# Reshaping a nanobody against a Micromonospora acetyltransferase

The target is a predicted GNAT-superfamily acetyltransferase from Micromonospora.

Target sequence: MSSEEQALVAEELIDSVERGRFELYRDGELVGWLYYTHLKPNRYALRHTEVESSHQHQGVAGAMVRRVFDEIRAREGTITAICPFVVEFLSRTTTYADLIDARHPGYSDRAAAESAQAKTGG

Starting nanobody, numbered sequentially: QVQLQESGGGLVQAGGSLRLSCAASGSDFIISWMGWYRQAPGKQRELVAHSNNFGITEYADSVKGRFTISRDNAKNTVYLQMNSLKPEDTAVYYCNADAMDLNFRFYDYWGQGTQVTVSS

Folding the sequences together gives this model.
Amino acid sequence: MSSEEQALVAEELIDSVERGRFELYRDGELVGWLYYTHLKPNRYALRHTEVESSHQHQGVAGAMVRRVFDEIRAREGTITAICPFVVEFLSRTTTYADLIDARHPGYSDRAAAESAQAKTGG
Amino acid sequence: QVQLQESGGGLVQAGGSLRLSCAASGSDFIISWMGWYRQAPGKQRELVAHSNNFGITEYADSVKGRFTISRDNAKNTVYLQMNSLKPEDTAVYYCNADAMDLNFRFYDYWGQGTQVTVSS
Repeated sequence: MSSEEQALVAEELIDSVERGRFELYRDGELVGWLYYTHLKPNRYALRHTEVESSHQHQGVAGAMVRRVFDEIRAREGTITAICPFVVEFLSRTTTYADLIDARHPGYSDRAAAESAQAKTGG
Repeated sequence: QVQLQESGGGLVQAGGSLRLSCAASGSDFIISWMGWYRQAPGKQRELVAHSNNFGITEYADSVKGRFTISRDNAKNTVYLQMNSLKPEDTAVYYCNADAMDLNFRFYDYWGQGTQVTVSS
């Protein structure tokens, strides 16, 4: 059984418009989700990333963010980076820099994003 | 609420330099774009220079090569170094900030303006 066969079966990203979140499934099981709001049509403020507790430390958040970015690119959309994980992810690569909304890019610093999240989430 | 405090304007002879500063204060906001517009008597307010929090800058063609915008995100402060000043640079210079609050609402804030006068 090749790793390509396992990768093809492993993951599906679903856009749950009703919940305002992208959902990552592995083998039919919901393993992570990423909440968003639209600042305007096709502009995605990526607010909050969660991973199902039993699937932590398995690379779920990173895999999900990549698929969300690929999906938003396919929609010809842009992102505003709010979620601290997304901010950190963007800081480590230039692969998705073209998706950052030029007018409203969001946080460029993870510490600032974390501070803001603490104030809103309590 | 964001408040903008400008400083650094004044009178200078042609060929001289000035440095403008603008500090944003307040809590619970991100400033995306911050920079300077100017307005001379009888003219429309025009962009001089802007910088966003990712380091992208915009300049009016009339100031390229002479003015440099820089930004300190930790202090929410923007600086405009104006070199080789000309009489046509005479104007009131306004700090402008485009900010997002914690509910993803966007607001433009403007300073009160600082006069720059360049004598020939």

Every structure and binding change here is a computed prediction, not an experimental observation.

## 1. W33D/N53T

The binder's Trp33, in CDR1, rests against target Arg103 and hydrogen-bonds to the backbone of Ala102 and Arg103. Its Asn53, in CDR2, bonds to target Gly106 and Ser108. With W33D/N53T, would predicted binding get stronger?

No, it would weaken sharply, leaving no reliable pose. Aspartate lacks tryptophan's broad ring and threonine lacks asparagine's amide, so either could be responsible.

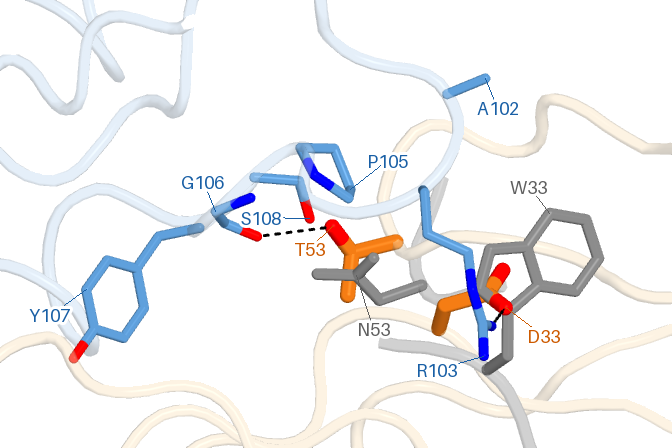
W33D/N53T beside target Ala102, Arg103 and Pro105 to Ser108, with old side chains gray, new ones orange and target residues blue. Each close-up shows one of several predicted models, with close polar atoms joined by dashes; some don't hold up in repeat predictions, and the text doesn't count them.

## 2. D28E/W33H

In CDR1, Asp28 forms a salt bridge with target Lys119, while Trp33 holds target Ala102 and Arg103. Does D28E/W33H weaken or strengthen the modelled grip?

It weakens it greatly, and the binder's placement becomes uncertain. Glutamate keeps the charge and histidine keeps an aromatic ring, which suggests that size or reach matters at one or both sites.

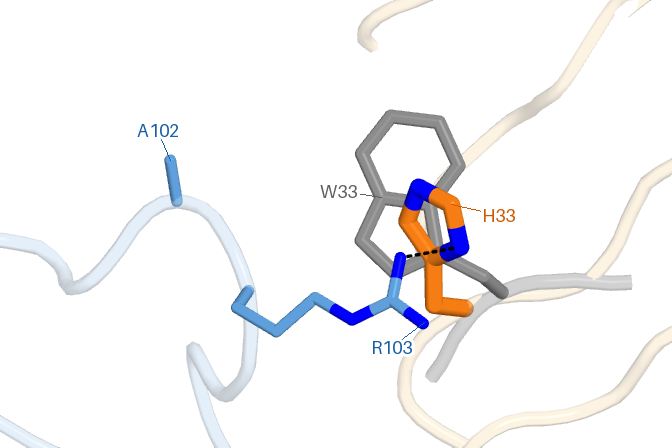
W33H beside target Ala102 and Arg103.

## 3. F54S/F106Y

The binder's Phe54, in CDR2, nestles against target Ile100, Pro105, Tyr107 and Ser108. Its Phe106, in CDR3, touches target Leu39 and His104. Following F54S/F106Y, how does the mutant compare with the parent sequence?

It is predicted to bind far worse, with no dependable pose. Serine probably leaves a largely hydrophobic patch uncovered, though tyrosine's added hydroxyl may also contribute.

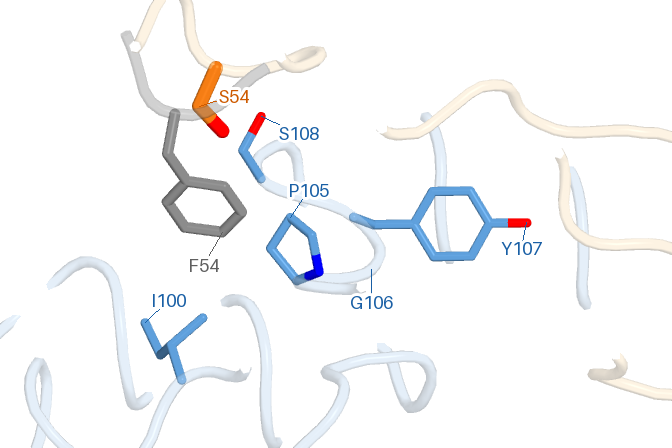
F54S beside target Ile100 and Pro105 to Ser108.

## 4. I30L/M100V

Ile30 in CDR1 lies against target Gly106 and Tyr107, and Met100 in CDR3 against target Ile82. Is the predicted interaction reinforced by I30L/M100V?

No, it is badly undermined, and no convincing complex emerges. Both sites stay hydrophobic, so shape is the likelier problem: leucine moves a branch, and valine is shorter than methionine.

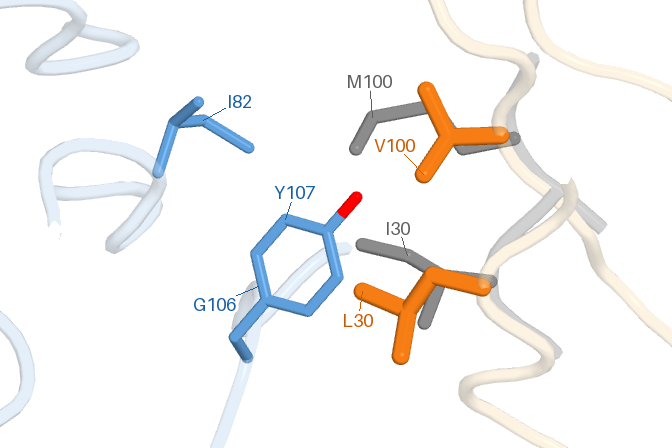
I30L/M100V beside target Ile82, Gly106 and Tyr107.

## 5. W33F/F106Y

The binder's Trp33 holds target Ala102 and Arg103, and its Phe106 meets target Leu39 and His104. Does W33F/F106Y make a better, worse or equivalent binder?

A worse one, the model predicts, without a trustworthy pose. Phenylalanine lacks the ring NH that lets tryptophan donate a hydrogen bond, but its effect cannot be separated from that of F106Y.

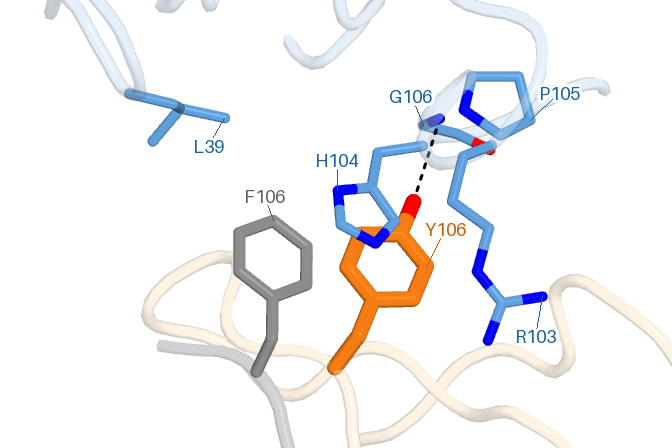
F106Y beside target Leu39 and Arg103 to Gly106.

## 6. I30N/I56L

The binder's Ile30 touches target Gly106 and Tyr107, while Ile56 in CDR2 has no consistent contact. Is predicted binding impaired by I30N/I56L?

Not at all: it is enhanced, and this mutant becomes the parent sequence. Asn30 stays against Tyr107 and hydrogen-bonds to the Gly106 backbone, while Leu56 reaches target Ala102. Elsewhere, binder Asn52 gains a bond to the Ala102 backbone, Asn53 settles against Ser108, and Met100 meets Tyr107. An amide plausibly suits the loop's exposed backbone, though either substitution could drive the gain.

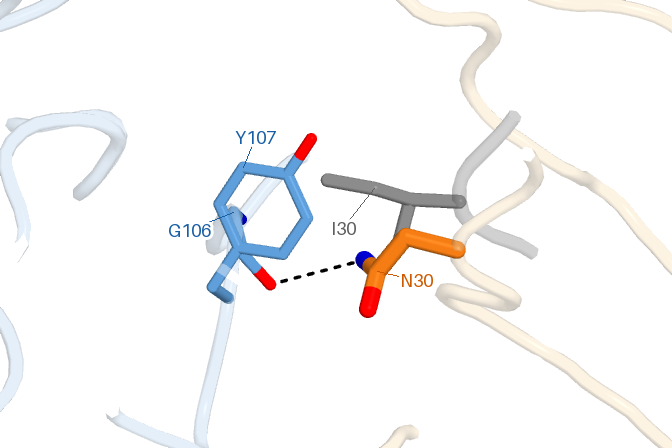
I30N beside target Gly106 and Tyr107.

## 7. N30Y/F106W

The binder's Asn30 engages target Gly106 and Tyr107, and its Phe106 now touches only His104. With N30Y/F106W, would predicted binding get stronger?

Yes, it would, and both substitutions join the parent sequence. Tyr30 lies against target Gly106, Tyr107 and Ala112, and hydrogen-bonds to the Ser108 side chain and the backbone of Ser108 and Asp109. Trp106 spans target Leu39, Thr80 and His104. Binder Ser32 regains its contact with Pro105, Asn53 adds a bond to Ser108, and Met100 reaches Gly106. Both larger side chains probably help by covering more surface, but their shares are unknown.

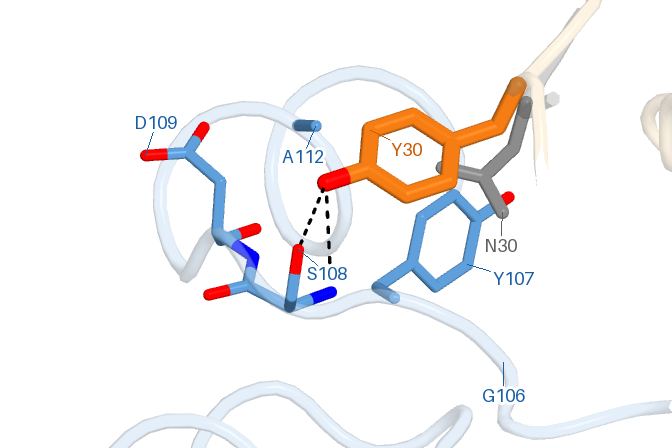
N30Y beside target Gly106 to Asp109 and Ala112.

## 8. N53I

The binder's Asn53 hydrogen-bonds to the target's Gly106 backbone and to Ser108, which it also rests against. Does N53I weaken or strengthen the modelled grip?

It weakens it drastically, and the pose becomes unreliable. Isoleucine is similar in size but has no polar side-chain atoms, so this lone substitution suggests that the amide's hydrogen bonds are important.

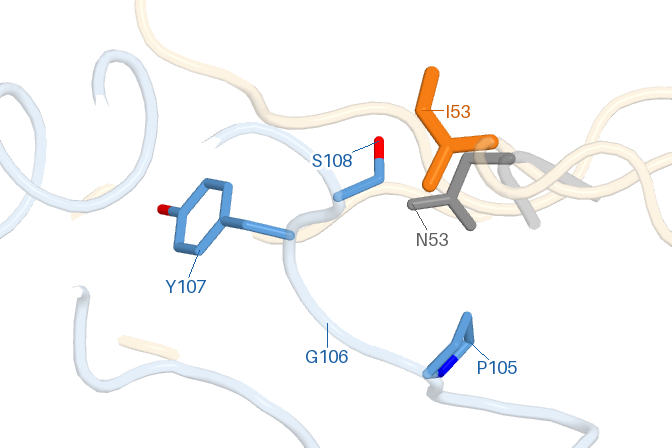
N53I beside target Pro105 to Ser108.

## 9. S32A/D98L

Ser32 in CDR1 touches target Pro105, and Asp98 in CDR3 forms a salt bridge with target Arg103. Following S32A/D98L, how does the mutant compare with the parent sequence?

Its predicted binding is much poorer, with no clear placement. Leucine cannot balance arginine's charge, a plausible cause, although serine's lost hydroxyl may matter too.

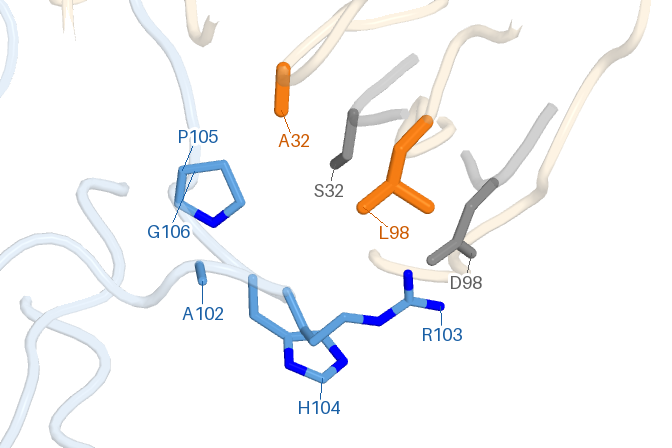
S32A/D98L beside target Ala102 to Gly106.

## 10. S32T/L102R

The binder's Ser32 sits against target Pro105, while Leu102 in CDR3 leans on Ala116, Lys119 and Thr120 in a target helix. Is the interaction likely to be reinforced by S32T/L102R?

No, the model expects it to be undermined. Thr32 keeps the Pro105 contact, but Arg102 only grazes Lys119 and Thr120. Binder Tyr30 loses its contact with Gly106, and Asn52 its bond to target Ala102. A positive charge beside lysine may be unwelcome, though threonine's extra methyl could also disturb the fit.

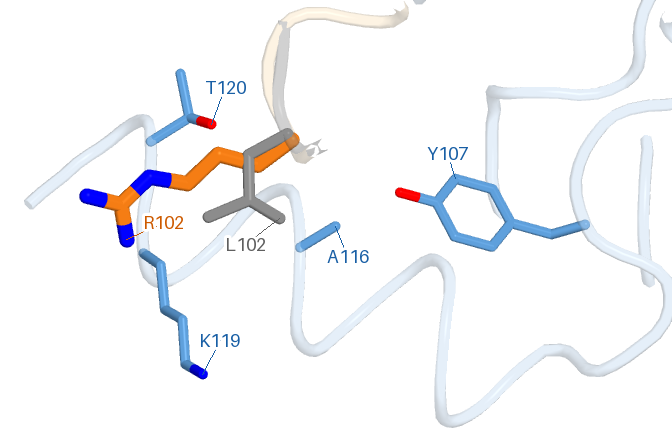
L102R beside target Tyr107, Ala116, Lys119 and Thr120.

## 11. Y30I/L102R

The binder's Tyr30 grips target Gly106 to Asp109 and Ala112, and its Leu102 meets the helix around Lys119. Does Y30I/L102R make a better, worse or equivalent binder?

A far worse one by prediction, with no credible pose. L102R also appears in the milder setback of mutant 10, so losing tyrosine's ring and hydroxyl probably adds to the damage.

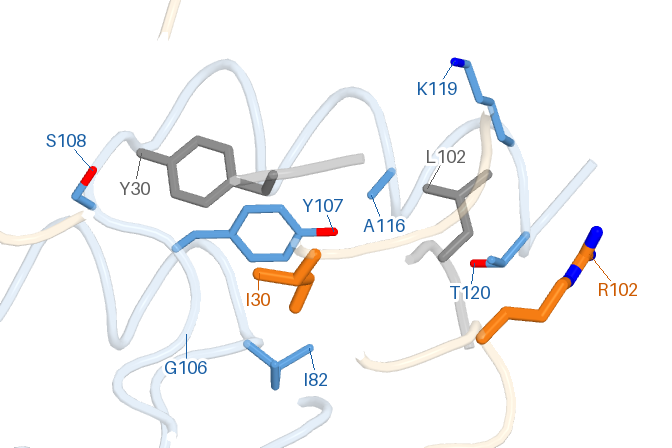
Y30I/L102R beside target Ile82, Gly106 to Ser108, Ala116, Lys119 and Thr120.

## 12. N52S/D98K

Asn52 in CDR2 bonds to the target's Ala102 backbone, and binder Asp98 pairs with target Arg103. Is predicted binding impaired by N52S/D98K?

Yes, severely, and the model cannot place the binder with confidence. Lysine would put a like charge near Arg103, while serine may be too short to reach Ala102.

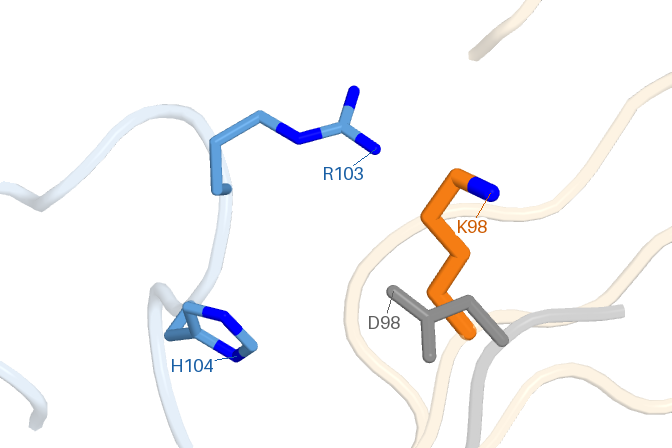
D98K beside target Arg103 and His104.

## 13. L102F

The binder's Leu102 rests on target Ala116, Lys119 and Thr120. With L102F, would predicted binding get stronger?

No, it would weaken instead. Phe102 touches the same residues, but binder Tyr30 loses its bond to the target's Asp109 backbone. The bulkier ring may shift the binder enough to strain that bond.

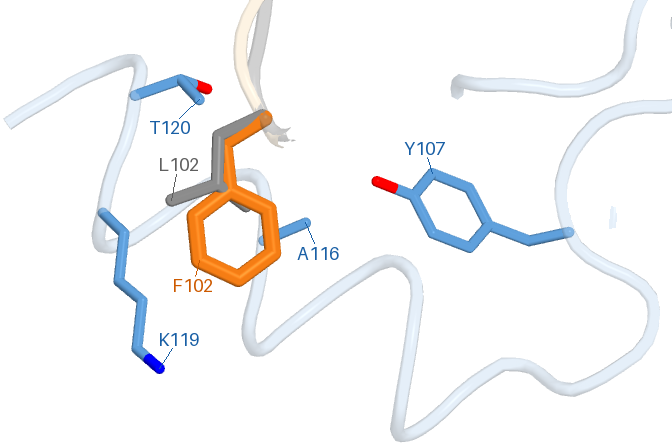
L102F beside target Tyr107, Ala116, Lys119 and Thr120.

## 14. D28E/Y30L

The binder's Asp28 pairs with target Lys119, while Tyr30 combines packing with hydrogen bonds to target Ser108 and Asp109. Does D28E/Y30L weaken or strengthen the modelled grip?

It weakens it substantially. Glu28 finds no stable partner, and Leu30 retains only the contacts with Gly106 and Tyr107. Binder Asn53 also loses a bond to Ser108, Met100 leaves Gly106, and Leu102 leaves Lys119. Losing the salt bridge and tyrosine's bonds together probably loosens the surrounding interface.

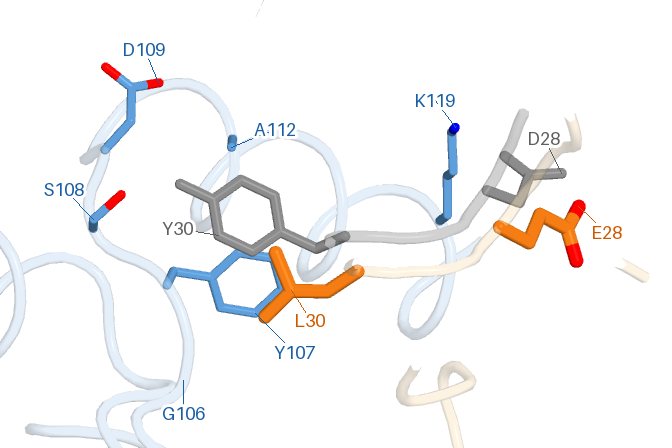
D28E/Y30L beside target Gly106 to Asp109, Ala112 and Lys119.

## 15. D28E/N53Y

The binder's Asp28 bridges to target Lys119, and its Asn53 bonds to target Gly106 and Ser108. Following D28E/N53Y, how does the mutant compare with the parent sequence?

It is expected to bind far worse, and its pose is uncertain. Tyrosine may be too large to reproduce asparagine's close hydrogen bonds, and the longer glutamate may again miss Lys119.

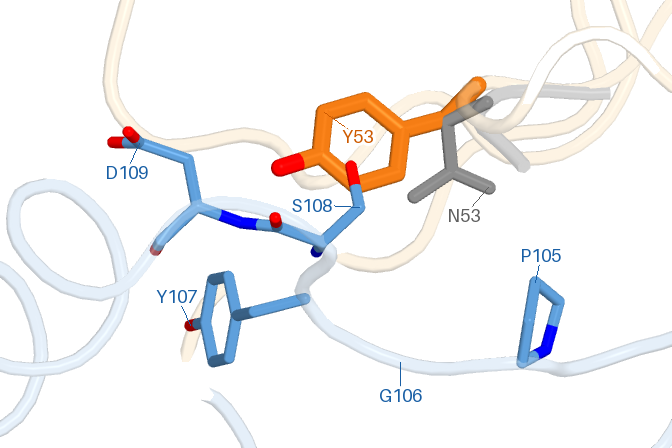
N53Y, overlaid on the parent sequence's pose, beside target Pro105 to Asp109.

## 16. F104L

Phe104 in CDR3 lies against target Arg47 and Ile82. Is the predicted interaction reinforced by F104L?

Yes, it is, and the substitution is carried into the parent sequence. Leu104 keeps only the Ile82 contact, so the contacts alone do not explain the gain. A smaller, more flexible side chain may simply fit more comfortably.

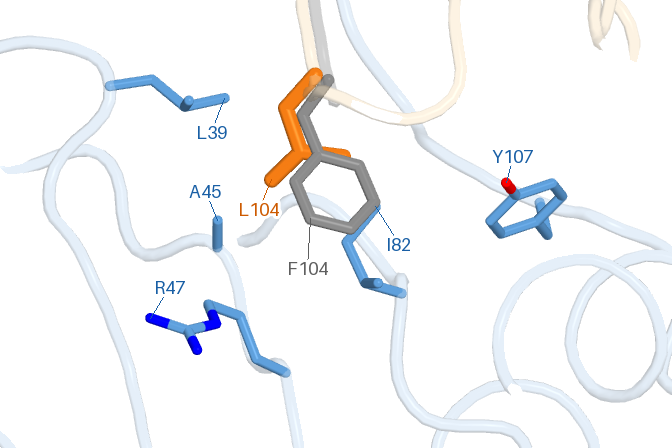
F104L beside target Leu39, Ala45, Arg47, Ile82 and Tyr107.

## 17. M100S

The binder's Met100 spans target Ile82, Gly106 and Tyr107. Does M100S make a better, worse or equivalent binder?

A much worse one, according to the model, so the parent sequence stands. Ser100 makes no lasting contact. Binder Trp106 gains a hydrogen bond to His104 but leaves Thr80, Leu56 leaves Ala102, and Tyr30 loses its Asp109 bond. Methionine's long nonpolar chain probably fills a space that serine cannot, which would also fit the result with valine in mutant 4.

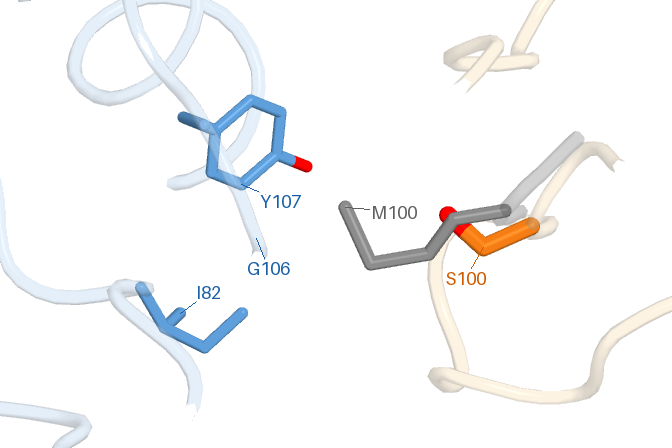
M100S beside target Ile82, Gly106 and Tyr107.

## The resulting design

The best design carries I30Y/I56L/F104L/F106W. It is predicted to bind far better than the starting nanobody, with a confidently modelled interface.

Its sequence: QVQLQESGGGLVQAGGSLRLSCAASGSDFYISWMGWYRQAPGKQRELVAHSNNFGLTEYADSVKGRFTISRDNAKNTVYLQMNSLKPEDTAVYYCNADAMDLNLRWYDYWGQGTQVTVSS

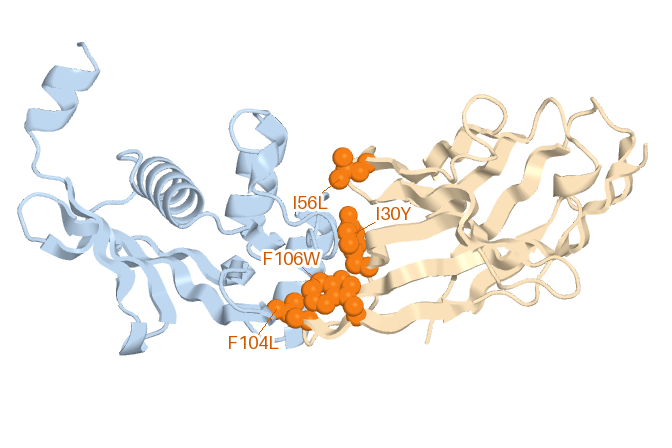
The final complex, with the target pale blue, the binder pale orange and side chains that differ from the start as orange spheres.

## What this target wants

The predictions favor a binder that grips the target loop from Ile100 to Asp109 through both packing and backbone hydrogen bonds. On the binder, that means Tyr30 reaching Ser108 and Asp109, Trp33 against Ala102 and Arg103, and the amides of Asn52 and Asn53 bonding to the loop. Phe54, Leu56 and the long Met100 supply nonpolar cover, with a small Ser32 beside Pro105.

Around that loop, the model prefers binder Leu102 against the target helix, Leu104 against Ile82, and Trp106 across Leu39, Thr80 and His104. The short acid Asp28 suits target Lys119. Asp98 also seems worth keeping, although its salt bridge to Arg103 is not among the final modelled contacts.

The clearest predicted penalties, from single substitutions, argue against isoleucine at binder position 53, serine at 100 and phenylalanine at 102. Paired substitutions give less certain warnings against aliphatic residues at 30, smaller side chains at 33 or 54, glutamate at 28, tyrosine at 106, and positive charges facing the target's Arg103 or Lys119.